Side-chain replacements in a nanobody modelled against a Mucilaginibacter lipocalin-like protein

The starting design was a 119-residue nanobody that sat against a lipocalin-like domain-containing protein from Mucilaginibacter, mainly through CDR3. All structures and outcomes described here were computed, and none was tested experimentally. Residues are numbered sequentially along each chain, without an antibody numbering scheme.

Target sequence: MAVKKILMLALLTILLSCKKNDTAQKIALNGTWEYRGITCFCIRDSSMNDGKPGNGSIINFNNDSYKRFIKGVLQKGGTYQIVQEKSGNTNNLVNRIIYDNDTASEKTFYKIEQNKLTFFGTTPIAADGTEIYYEKQ

Starting nanobody: QVQLVESGGGLVQAGGSLRLSCTASGRTLDTYLMAWFRQAPGKEREFLATVRWSDGSTYYMDSVKGRFTISRDKGKNTVYLQMDSLKPEDTAVYYCTARDTSRPGAAYWGQGTQVTVSS

The two are predicted to dock like this:
Amino acid sequence: MAVKKILMLALLTILLSCKKNDTAQKIALNGTWEYRGITCFCIRDSSMNDGKPGNGSIINFNNDSYKRFIKGVLQKGGTYQIVQEKSGNTNNLVNRIIYDNDTASEKTFYKIEQNKLTFFGTTPIAADGTEIYYEKQ
Amino acid sequence: QVQLVESGGGLVQAGGSLRLSCTASGRTLDTYLMAWFRQAPGKEREFLATVRWSDGSTYYMDSVKGRFTISRDKGKNTVYLQMDSLKPEDTAVYYCTARDTSRPGAAYWGQGTQVTVSS
Repeated sequence: MAVKKILMLALLTILLSCKKNDTAQKIALNGTWEYRGITCFCIRDSSMNDGKPGNGSIINFNNDSYKRFIKGVLQKGGTYQIVQEKSGNTNNLVNRIIYDNDTASEKTFYKIEQNKLTFFGTTPIAADGTEIYYEKQ
Repeated sequence: QVQLVESGGGLVQAGGSLRLSCTASGRTLDTYLMAWFRQAPGKEREFLATVRWSDGSTYYMDSVKGRFTISRDKGKNTVYLQMDSLKPEDTAVYYCTARDTSRPGAAYWGQGTQVTVSS
């Protein structure tokens, strides 16, 4: 009886510790971010979005959830998690976002600098060159 | 999840043609941008062409414009790269990619198919 109560308390402590690992990162992501542009040679920007304020291409983060709108129309909602890991050639840890528990996609990294949110992948910039820019609303 | 399988690579003589296929398993691709890349030995990976799944709009790099055509068949969940007037410098591994615009940064890559153009 006492051993089971001690094990239950230990398990709860472990679960709380795991969830605390991404709380600060989720607080930083919380809010609404509007698309500002993409750097790559693979997309015709004008046909996708022009990146001007009021374009309706947003992503909203609310704690454990996200919602993606394009031209004001809801495209997808789901969950996300954040882990920190090495990106490409650097020894520095970078924030990785995992949408909907999908680990089959290429790793997606992000950084926040003041009101700017940038998504980038593990593909070398010279090969793919894709970065996606958002600004906080 | 999305799995991509390329096929149609092989050996072809200069001036010849090949059609590559990339079949996506499972989900609809309505929010996806599909693309072809290639990588020759000792070279960096090179973007070639993209097609937006929803409306079929395309974009090509100047190096392949006029010789290569990207297209898609929604019924078969397949993207094609028609390659005409092939040159020895087109020799490379060709990769299909899928970028999900509904999840910023999310992308998938195939394992590649070899194309060898002999003189």

Binder P104 lay against strand residues I59, R68, F119 and Y134 of the target, while its neighbour R103 formed a salt bridge with target D102. At a second patch, binder L33, F47, R52 and Y59 met the target stretch from F41 to M48.

The first design carried T101->M/Y108->L. T101 had made a backbone hydrogen bond to target R68, and Y108 had hydrogen-bonded to target D102 while resting on A104 and S105. The prediction flagged a large possible loss of affinity. No reliable pose emerged, so the cause was uncertain, although leucine lacks the hydroxyl that suits an aspartate partner.

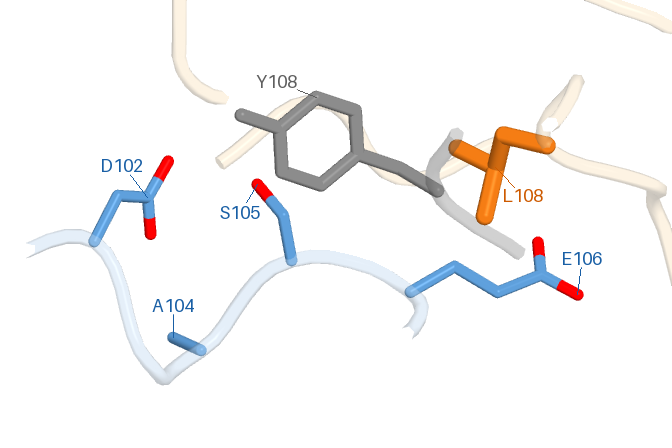
Y108->L near target D102, A104, S105 and E106, with the old side chain gray, the new one orange and target residues blue. These views use one predicted model apiece and draw its polar contacts as dashes; a bond that most other predictions lack is treated as absent in the text.

In S102->T/P104->S, the serine had leaned on target K76, and the proline had covered the strands and made a backbone hydrogen bond to target Y99. In the model, the pair appeared to compromise binding. The nanobody could not be placed with confidence; a small polar serine may have been a poor substitute for proline among largely hydrophobic neighbours.

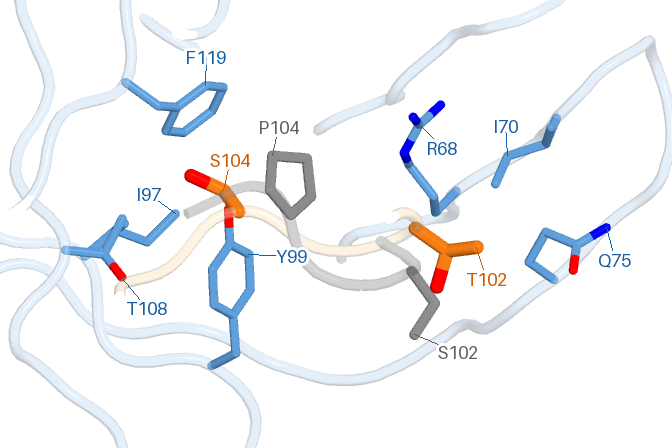
S102->T/P104->S laid onto the earlier pose, near target R68, Y99 and F119.

Y59->W/S102->G altered residues that had touched target R44 and K76, respectively. These replacements greatly enhanced predicted affinity, and this became the best design so far. W59 still lay against R44, whereas G102 only grazed the target. Binder D100 gained a salt bridge with target K76, and binder W109 lost its hydrogen bond to target E106. Glycine may have let the loop settle into the new charge pair, but neither replacement was tested alone.

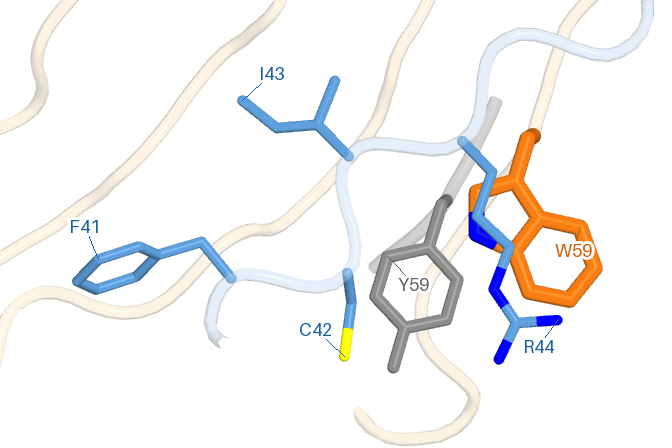
Y59->W beside target F41, C42, I43 and R44.

On that background, G102->S/P104->Y changed the lightly contacting glycine and the proline on the target strands. Predicted affinity was far lower than for the best design so far. There was no dependable pose to inspect, but serine at 102 had been compatible with the starting pose, which cast suspicion on the bulk of tyrosine.

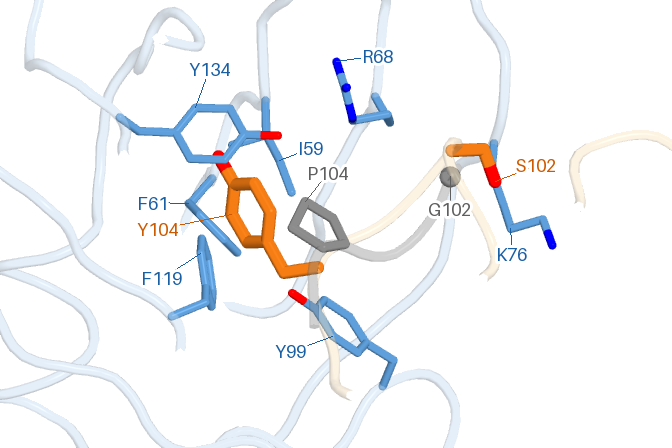
G102->S/P104->Y laid onto the earlier pose, among target I59, R68, Y99, F119 and Y134.

T31->K/Y108->K put lysines where T31 had touched target Q75 and hydrogen-bonded to K76, and where Y108 had bonded to target D102. For modelled binding, this was strongly detrimental. The pose was uncertain. K31 might have been repelled by target K76, and K108, though opposite in charge to target D102, offered no flat ring for packing.

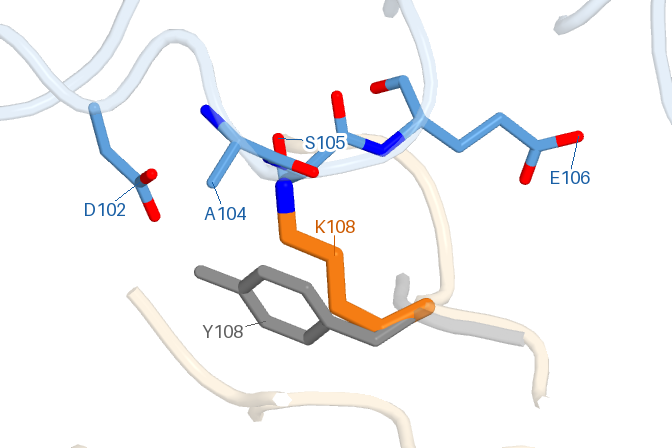
Y108->K laid onto the earlier pose, beside target D102, A104 and S105.

G102->R/P104->L again replaced the glycine skirting target Y66, R68 and K76, together with the proline seated by target F119 and Y134. A large possible loss of affinity was predicted, with no trustworthy placement. Leucine kept the hydrophobic character, so proline's shape and rigidity may have mattered, or arginine may have been unwelcome beside two basic residues.

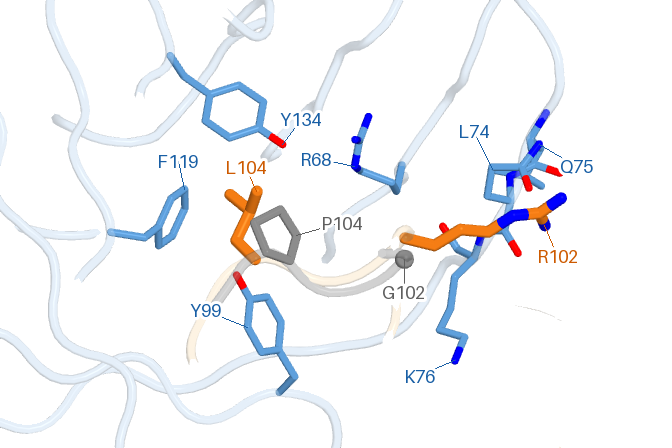
G102->R/P104->L laid onto the earlier pose, near target R68, K76, Y99 and F119.

At the second patch, L33->F/R52->K changed a leucine that by then only brushed target I43 and D45, and an arginine that scarcely reached D45. According to the prediction, the pair improved binding, and both replacements were carried forward. F33 rested on target I43, R44 and D45, and K52 formed a salt bridge with D45. Binder T50 gained packing against target C42 and R44, as did binder T101 against target I43. The broader ring and the charge pair probably fitted this target loop more closely.

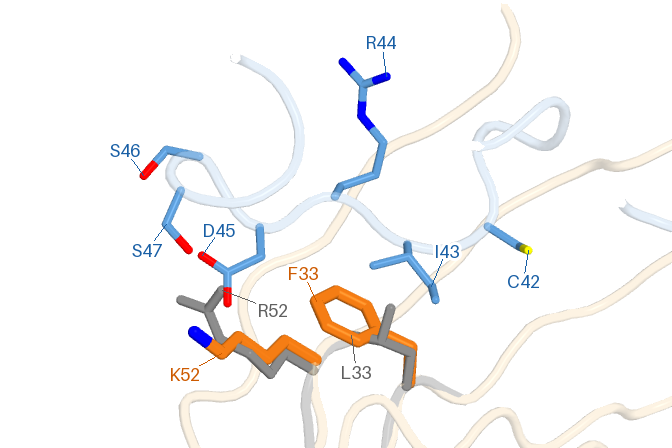
L33->F/R52->K beside target I43, R44 and D45.

In R103->T/G105->D, the arginine had lain along target Y66, K76 and Y99 and paired with D102, while the glycine had made a backbone hydrogen bond to target T108. The replacements sharply reduced computed affinity. No convincing complex was obtained. Threonine could not supply the salt bridge, and aspartate may have crowded a close backbone approach.

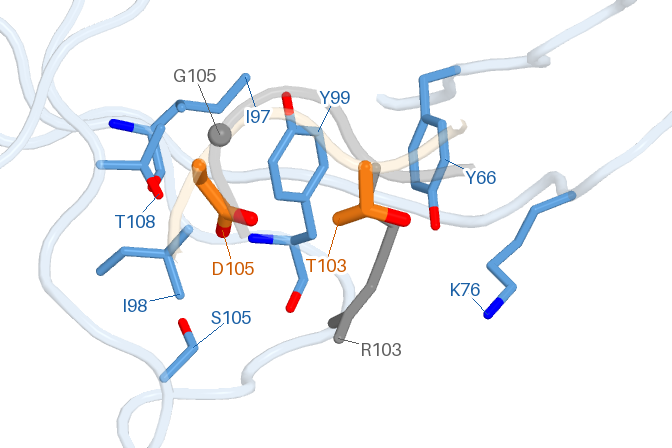
R103->T/G105->D laid onto the earlier pose, near target Y66, K76, Y99 and T108.

R27->N/W59->Y changed an arginine in marginal contact with target D100 and D102, and the tryptophan on target R44. Predicted affinity was higher, making this the best design so far. N27 had no persistent contact, while Y59 lay against target F41 and R44 and hydrogen-bonded to R44, which binder T50 no longer touched. Tyrosine's ring and hydroxyl plausibly suited this site, although N27 could have contributed. The result also suggested that the earlier gain from Y59->W/S102->G had owed more to glycine.

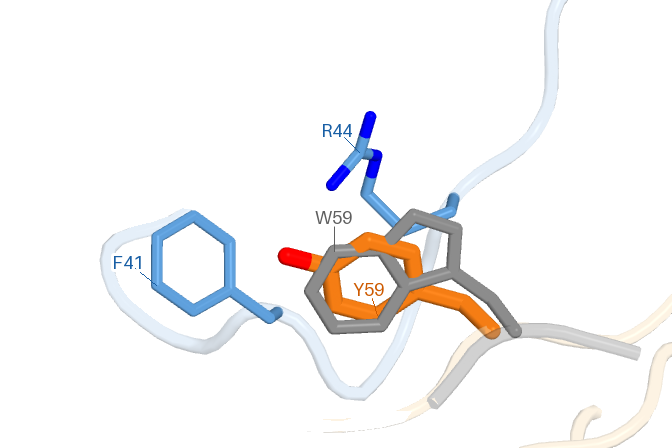
W59->Y beside target F41 and R44.

G102->W/R103->F placed aromatic rings at the glycine near target R68 and the arginine paired with target D102. The change was highly detrimental to predicted binding. W102 reached target Y35, M48 and I70 and made a backbone hydrogen bond to Y134, while F103 met target Y66, R68 and Y99. These contacts apparently did not repay the loss of the salt bridge, of T31's hold on target Q75 and K76, and of F33's contact with target R44.

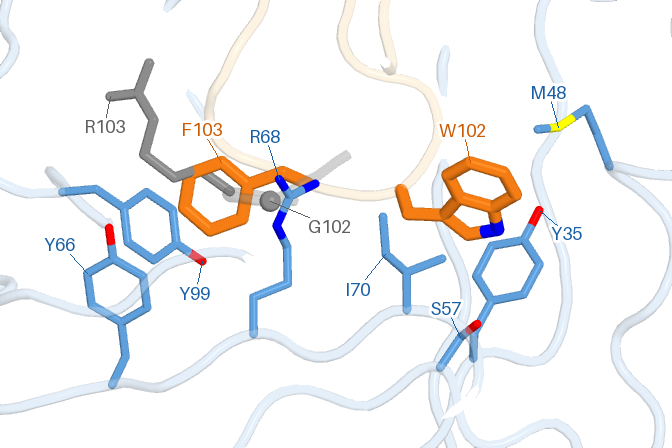
G102->W/R103->F among target Y35, M48, Y66, R68 and Y99.

Y32->Q/Y108->Q replaced one tyrosine that grazed target K76 and another that engaged target D102, A104 and S105. The calculation flagged a possible steep fall in affinity and left the pose unresolved. Glutamine can still hydrogen-bond, so the ring at 108 may have been important, though this position was never changed alone.

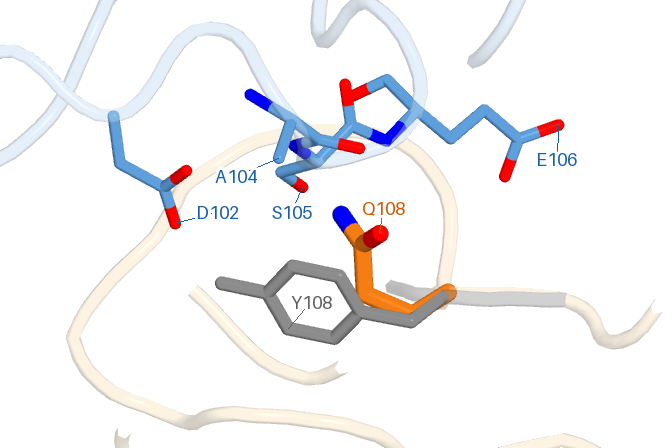
Y108->Q laid onto the earlier pose, beside target D102, A104 and S105.

In T31->I/A35->D, the threonine had hydrogen-bonded to target K76 and the alanine had just reached target C42. Modelled binding appeared severely compromised. The nanobody adopted a different pose, with I31 making no lasting contact and D35 close to target D128. Both the missing hydroxyl and repulsion between the aspartates were plausible causes.

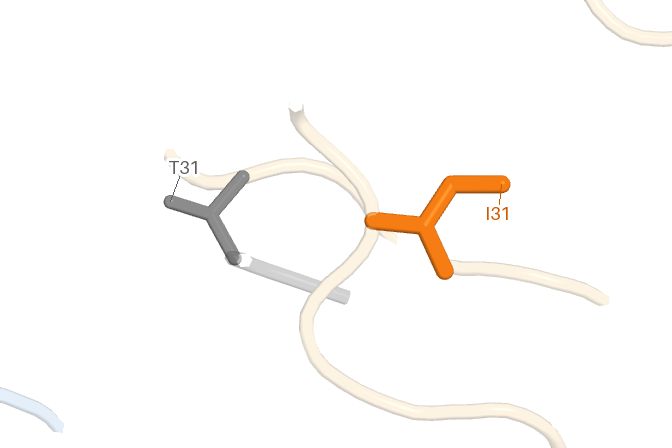
T31->I with the old binder laid onto the new pose, and no target residue close enough to draw.

G102->T/G105->S added side chains to the glycines that skirted target R68 and bonded to target T108, respectively. The replacements greatly reduced predicted affinity. T102 pressed against target R68 and K76, but S105 lacked the backbone hydrogen bond and only brushed target E106, T108 and I132. Binder T31 lost its bond to target K76, and R103 its packing there. Even small side chains seemed to disturb the seating of CDR3.

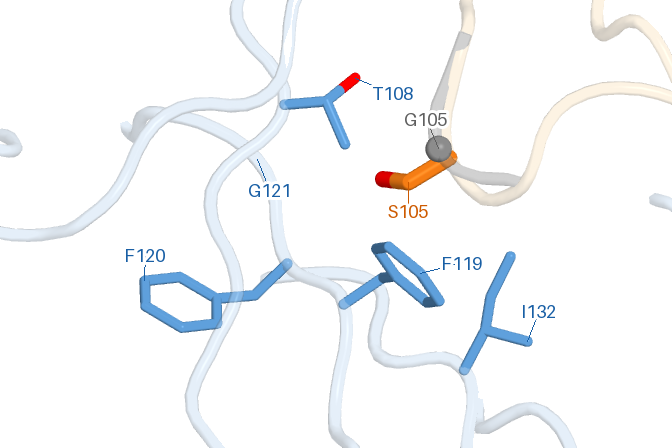
G105->S near target T108, F119 and I132.

F33->L/T101->S trimmed two residues that had both rested on target I43. Computed affinity was far below that of the best design so far. L33 still touched target I43 and D45 but not R44, and S101 kept the backbone bond to target R68 but no longer reached I43. Binder K52 lost its salt bridge, and T50 its hold on target C42, suggesting that the larger side chains had braced the whole patch.

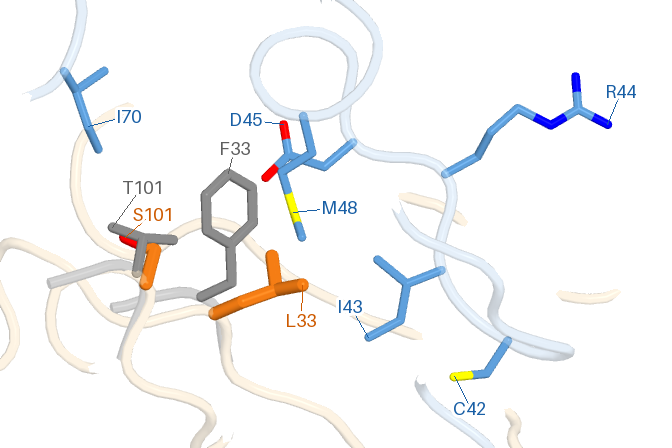
F33->L/T101->S beside target C42, I43, R44 and D45.

K52->H/R103->Y exchanged the residues that had formed salt bridges with target D45 and D102. For binding, this was predicted to be very unfavourable. The pose shifted, with H52 only grazing target M48 and Y103 lying on target Y66. A few contacts appeared elsewhere, but probably could not make up for the missing charge pairs.

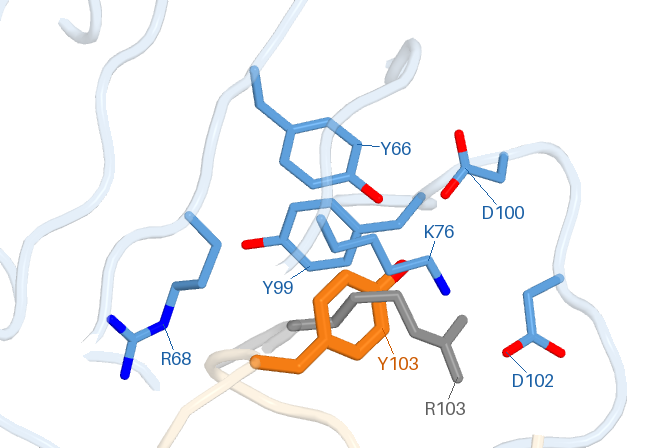
R103->Y near target Y66, K76, Y99 and D102.

G102->R/R103->Q changed the glycine near target R68 and K76 and the partner of target D102, in effect moving the arginine back one position. The model flagged a large possible loss of affinity. In a different pose, R102 formed a salt bridge with target D50 and contacted Y35, S57 and Y134, while Q103 rested on target R68. The positive charge thus seemed useful at 103 specifically.

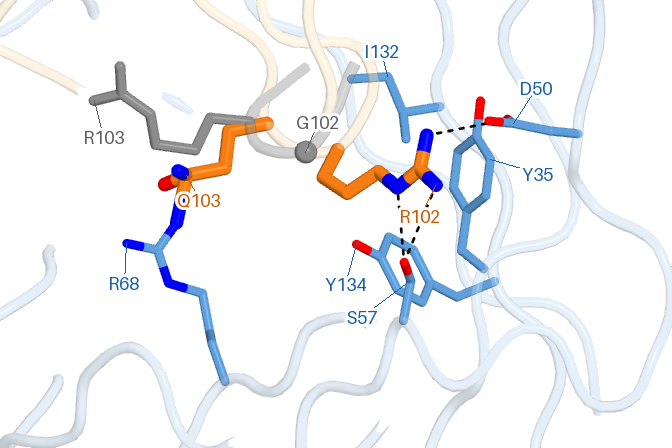
G102->R/R103->Q with the old binder laid onto the new pose, near target Y35, D50, S57, R68 and Y134.

The best design overall carried R27->N/L33->F/R52->K/S102->G, with position 59 back at tyrosine. Its interface was confidently modelled, and it was predicted to bind far better than the starting design.

Final nanobody: QVQLVESGGGLVQAGGSLRLSCTASGNTLDTYFMAWFRQAPGKEREFLATVKWSDGSTYYMDSVKGRFTISRDKGKNTVYLQMDSLKPEDTAVYYCTARDTGRPGAAYWGQGTQVTVSS

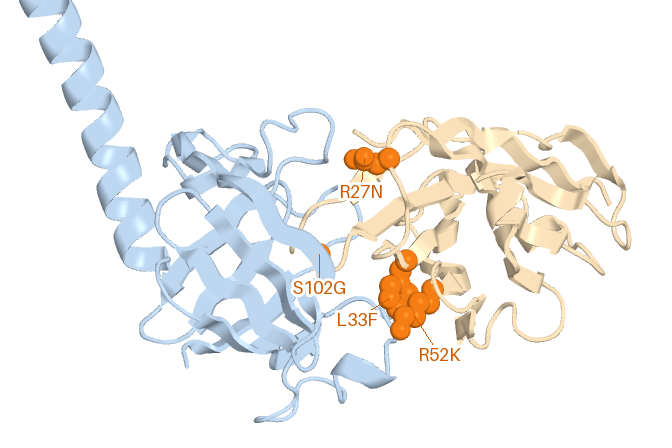
The final complex, with the target pale blue, the binder pale orange and side chains that differ from the start as orange spheres.

The predictions favoured a binder that held both patches, although paired replacements left each position's share an inference. In CDR3, they favoured threonine at 101, glycines at 102 and 105, an arginine at 103 to pair with target D102, a compact proline at 104 on the strands, and a tyrosine at 108 offering both ring and hydroxyl. Binder T31 and D100 supplied polar partners for target K76. Along the target loop from F41 to D45, they favoured phenylalanine at binder position 33, lysine at 52 and an aromatic residue, probably tyrosine, at 59. They argued against adding bulk at the glycines, replacing P104 or Y108, giving up the salt bridges, or placing like charges near target K76 or D128 in place of T31 or A35. New contacts that came at the expense of these anchors were not favoured.